The target surface covered by the binder is a β-strand, a short helix beside it, and a neighbouring patch of strand and loops rich in aromatic and other nonpolar side chains. It belongs to the MATH domain of At2g05420, a MATH domain and coiled-coil domain-containing protein from Arabidopsis thaliana.

The target sequence is: SKTITWVIENFSSLQSASIHSDQFVVGDCKWRLKAYPKGNEKATYLAYRANNLALYLNVANSKSFPIGWTRHTKFSLTLVNQKSEKLSKLTESQHWFDHKSTSRGFPAMIPLTNLHTNEGFLVNGELTLVAKV

The starting minibinder, of 76 residues, is: MYLVHVVNEKTGEEMRQTFPTPGEVDMRQVFANMLVDPDDALNPESGFRVDLVDLETGESQRIELRESDFEDEDDQ

Every structure and binding effect here is computed, not measured. Each design is made from the best one so far, the parent sequence, and compared with it. Substitutions are always in the binder.

We begin with isoleucine in place of Met34, a first-helix residue that grazes target Arg104. Predicted binding worsens. Isoleucine brushes target Arg49 instead, and binder Arg28 loses contact with target Tyr48. A β-branched side chain may sit less comfortably in this helix.

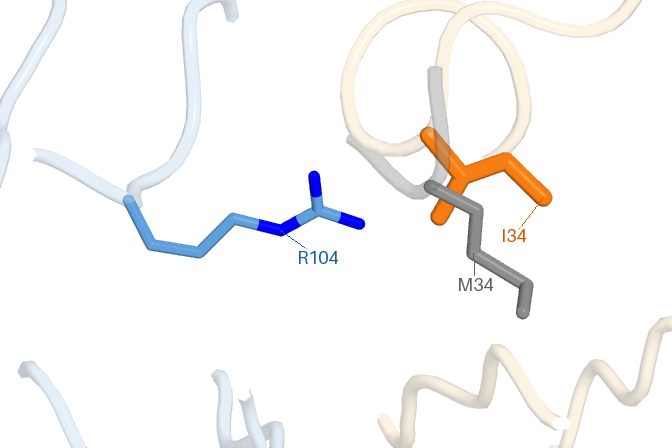
Isoleucine in place of Met34 near target Arg104, with the old side chain gray, the new one orange and target residues blue. These views use one predicted model apiece and draw its polar contacts as dashes; only those that persist from model to model count as bonds in the text.

The same helix now takes valine in place of Gln29 and aspartate in place of Asn33. Both original amides hydrogen-bond to the target backbone at Ala108, with Gln29 lying against target Tyr48 and Asn33 against target Phe106. The variant is predicted to bind far less strongly than the parent sequence. No reliable bound arrangement emerges. Lost hydrogen bonds are a plausible cause, but neither substitution can be blamed alone.

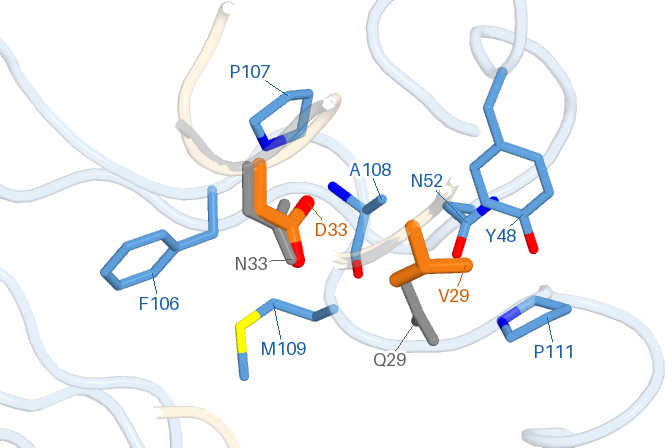
Valine in place of Gln29 and aspartate in place of Asn33, overlaid on the parent's pose near target Tyr48, Phe106 and Ala108.

Consider glycine in place of Asp37, a loop residue skimming target Tyr45 and Leu46. I'd call this a predicted loser for binding. The binder's placement becomes uncertain. Such light contacts explain little, though glycine may loosen the loop.

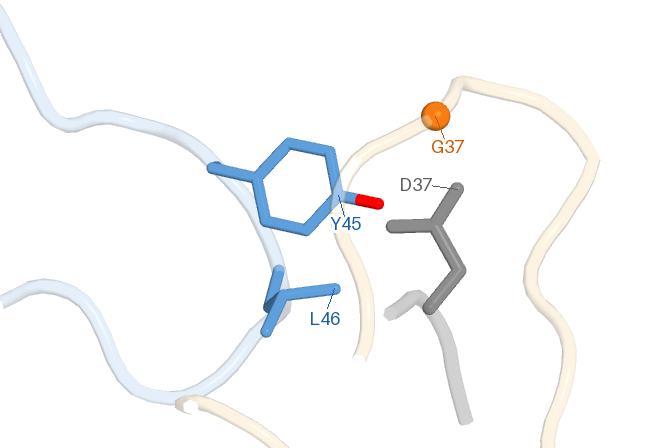
Glycine in place of Asp37, overlaid on the parent's pose beside target Tyr45 and Leu46.

Arginine in place of Leu35 changes a loop residue resting against target Arg104 and Pro107. Modelled binding worsens greatly. The complex is poorly defined, perhaps because a nonpolar contact gives way to a positive charge beside another arginine.

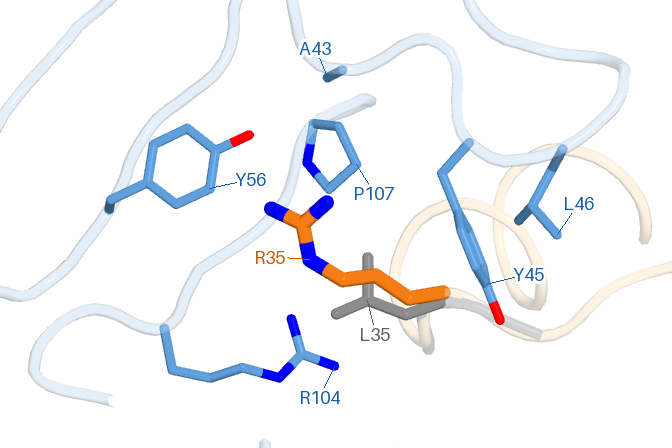
Arginine in place of Leu35, overlaid on the parent's pose near target Tyr45, Arg104 and Pro107.

Arginine in place of Met1 alters the terminal residue, which leans on target Lys86. This variant is expected to bind less strongly than the parent sequence. It has no dependable docking position, and repulsion from that lysine may contribute.

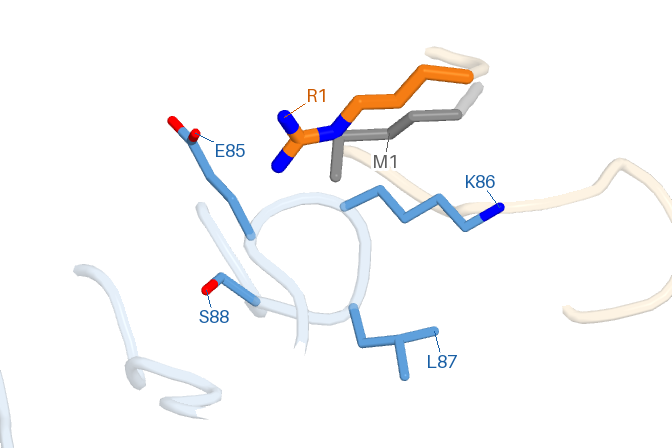
Arginine in place of Met1, with target Glu85, Lys86, Leu87 and Ser88.

Another design pairs glycine in place of Leu35 with lysine in place of Glu64. The leucine meets target Arg104 and Pro107, while the glutamate, also in a loop, has no regular target partner. On the prediction, I'd call the pair a heavy loser. No convincing complex forms. Losing leucine's nonpolar surface is the likelier cause, although it is not isolated here.

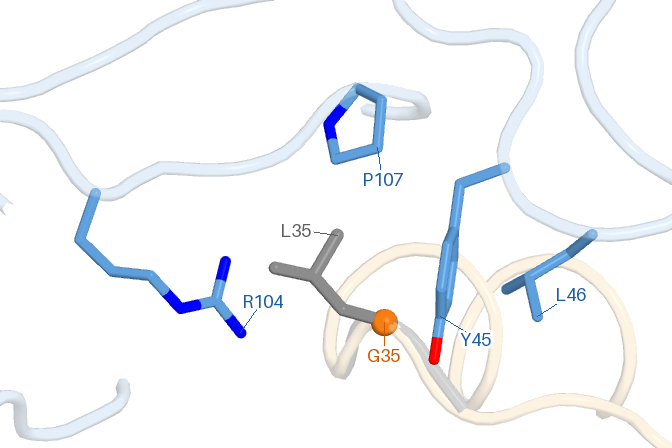
Glycine in place of Leu35, overlaid on the parent's pose near target Arg104 and Pro107.

In the binder's second strand, take lysine in place of Arg16. The arginine pairs backbones and forms a salt bridge with target Glu92, while lying near the positive target Lys74. Predicted binding improves, and this becomes the parent sequence. Lysine keeps the backbone pairing and side-chain contact, and is still near the like charge. Its salt bridge is absent here but appears in later models, so the contacts do not explain the gain.

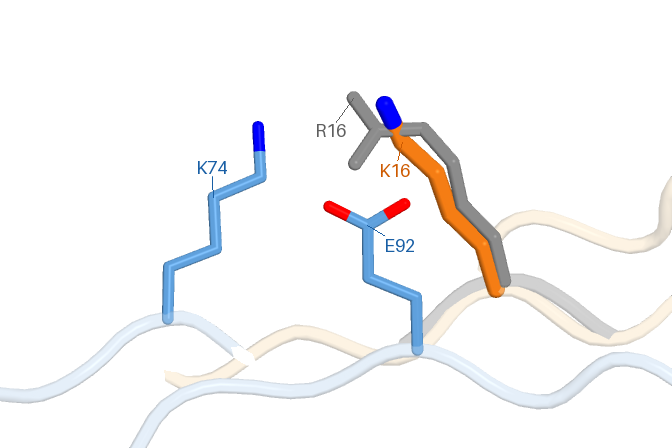
Lysine in place of Arg16, with target Lys74 and Glu92.

Next come asparagine in place of Thr11 and glutamine in place of Thr18. Thr11, in a loop, makes no lasting target contact, whereas Thr18, in the second strand, pairs backbones with target Leu90 and adds a side-chain hydrogen bond to that backbone. The variant is computed to bind less strongly than the parent sequence. Asn11 stays unengaged, Gln18 keeps the pairing but lacks the extra bond, and binder Pro20 leaves target Leu87. Threonine's short hydroxyl-bearing side chain may fit better, though either substitution could contribute.

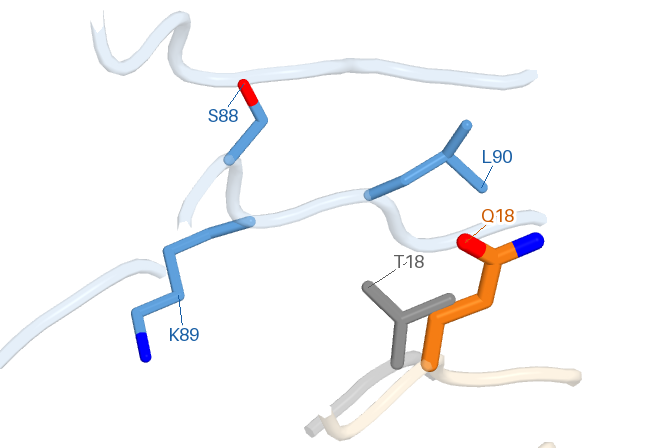
Glutamine in place of Thr18, with target Ser88, Lys89 and Leu90.

Leucine in place of Met15 changes a second-strand residue nestled against target Thr91 and Phe106. I'd call it a predicted winner for binding, and it is carried forward. Leucine touches the same residues, and may fill this nonpolar site with less flexibility to give up.

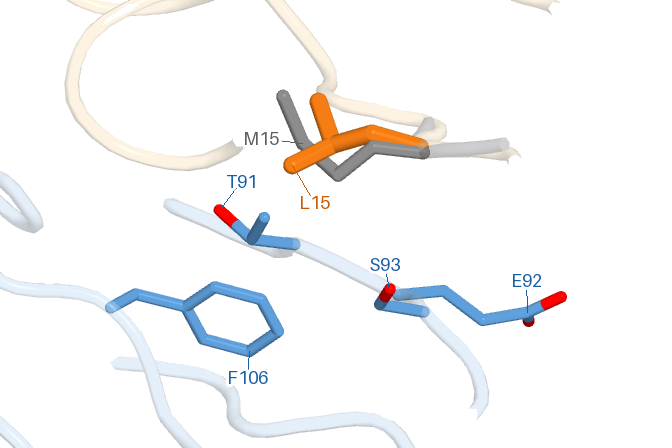
Leucine in place of Met15, with target Thr91 and Phe106.

Now combine arginine in place of Glu14 with glycine in place of Asn33. Glu14, in the second strand, hydrogen-bonds through its backbone to target Ser93, and Asn33 engages target Arg104, Phe106 and Ala108. Computed binding worsens sharply. The binder cannot be placed with confidence. Glycine removes the amide and may weaken the helix, but the charge reversal could also matter.

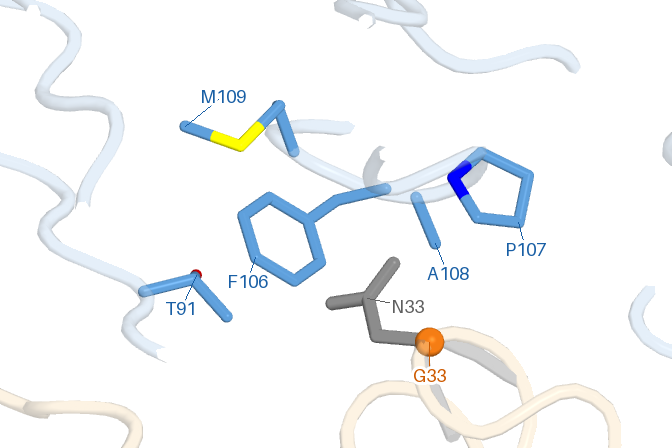
Glycine in place of Asn33, overlaid on the parent's pose near target Phe106 and Ala108.

Phenylalanine in place of Glu56 alters a loop residue that forms a salt bridge with target Lys86 in the starting design but has no steady partner in the current parent. The variant is predicted to bind far less strongly. Phenylalanine finds no partner either, while binder Lys16 loses its close fit against target Glu92 and binder Asn33 its hydrogen bond to target Arg104. The effect seems indirect, and its size is unexplained.

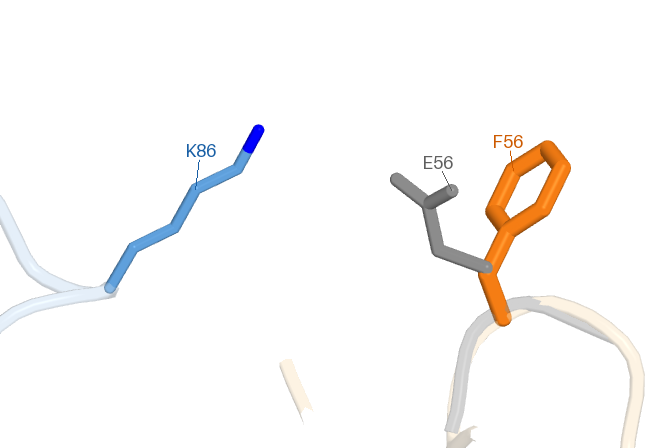
Phenylalanine in place of Glu56, with target Lys86.

Tyrosine in place of Thr18 returns us to the partner of target Leu90. I'd call it a loser for modelled binding. Tyrosine keeps the backbone pairing and hydrogen-bonds to target Glu92, and binder Glu13 and Pro38 gain contacts. However, threonine's side-chain bond disappears, as it does with glutamine, and binder Met1, Leu15 and Lys16 lose contacts. The gains apparently do not cover the losses.

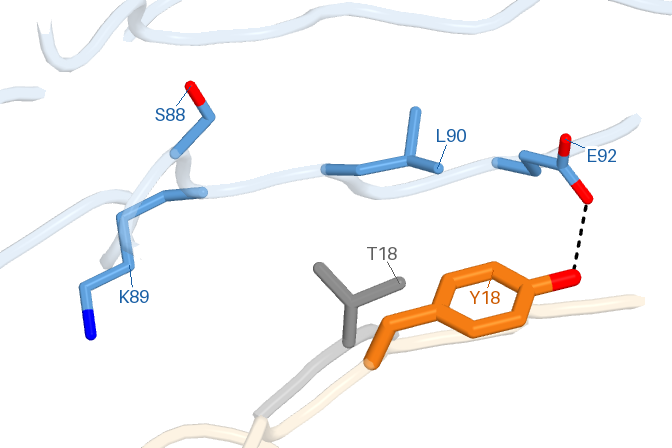
Tyrosine in place of Thr18, with target Leu90 and Glu92.

Take methionine in place of Pro20 together with tryptophan in place of Gln29. The loop proline sits against target Leu87, and the glutamine bonds to the backbone of target Ala108 and Met109. Predicted binding worsens greatly. No trustworthy bound structure results. The bulky ring probably cannot reproduce the amide's bonds, though losing proline's rigidity may also hurt.

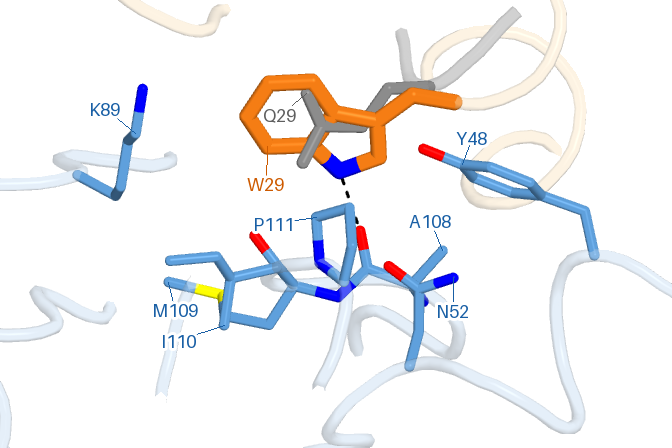
Tryptophan in place of Gln29, with target Tyr48, Ala108 and Met109.

Histidine in place of Lys16 and glycine in place of Leu35 change the partner of target Glu92 and a residue now touching target Tyr45, Arg104 and Pro107. This variant is expected to bind far less strongly than the parent sequence. Its position on the target is unresolved. Either the lost charge or the lost nonpolar contact could be responsible.

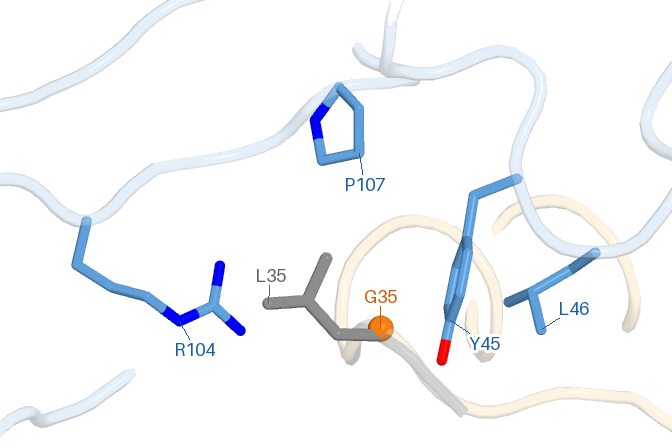
Glycine in place of Leu35, overlaid on the parent's pose near target Tyr45, Arg104 and Pro107.

Glutamine in place of Lys16 changes only the residue salt-bridged to target Glu92. I'd call it a predicted loser by a wide margin. The model settles on no clear complex. Since arginine and lysine both support one, positive charge here probably matters.

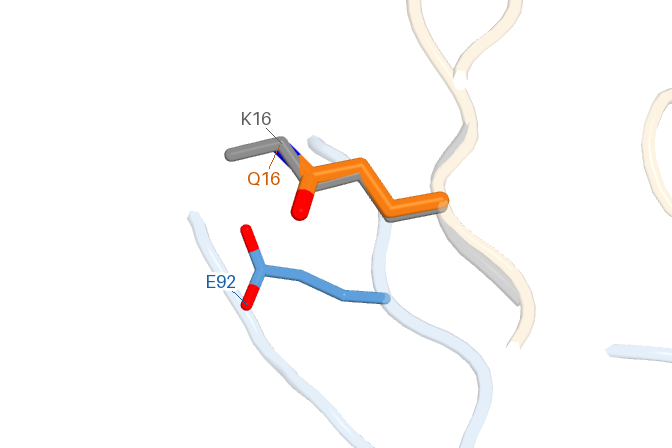
Glutamine in place of Lys16, overlaid on the parent's pose beside target Glu92.

Consider methionine in place of Gln17 with lysine in place of Asp39. Gln17, in the second strand, rests on target Thr91, while Asp39, in the second helix, has no persistent target contact. Predicted binding improves, and both substitutions are kept. Methionine lightly brushes target Leu90, Thr91, Ala108 and Met109, and the lysine stays unengaged. Methionine may suit these largely nonpolar surroundings, but the credit cannot be divided.

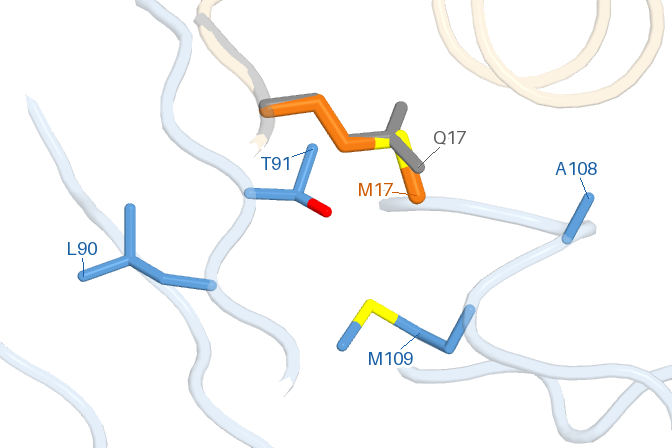
Methionine in place of Gln17, with target Leu90, Thr91, Ala108 and Met109.

This design, carrying Leu15, Lys16, Met17 and Lys39, is the best overall. Its interface is confidently modelled, and its predicted binding is far better than that of the starting design.

Its sequence is: MYLVHVVNEKTGEELKMTFPTPGEVDMRQVFANMLVDPKDALNPESGFRVDLVDLETGESQRIELRESDFEDEDDQ

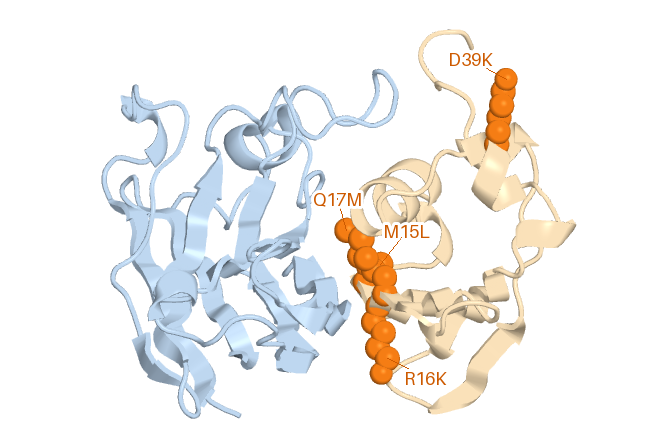
The whole final complex, with the target pale blue, the binder pale orange and side chains that differ from the start as orange spheres.

The predictions favor a binder strand paired with the target backbone at Leu90 and Glu92. Along it, they prefer leucine at position 15 against target Thr91 and Phe106, a positive residue at 16 (lysine over arginine) beside target Glu92, and threonine at 18 for its extra hydrogen bond. Methionine at 17 and lysine at 39 are favored as a pair. On the neighbouring patch, the better designs keep binder Gln29 and Asn33, whose amides bond to the target backbone around Ala108, although both are varied only alongside other substitutions. They also keep the nonpolar binder Leu35 against target Arg104 and Pro107.

In the binder, the predictions argue against arginine at 1 or 35, near positive target residues, and against glutamine at 16 or larger side chains at 18. They also disfavor isoleucine at 34, glycine at 37 and phenylalanine at 56, so a position with little target contact is not necessarily free to change.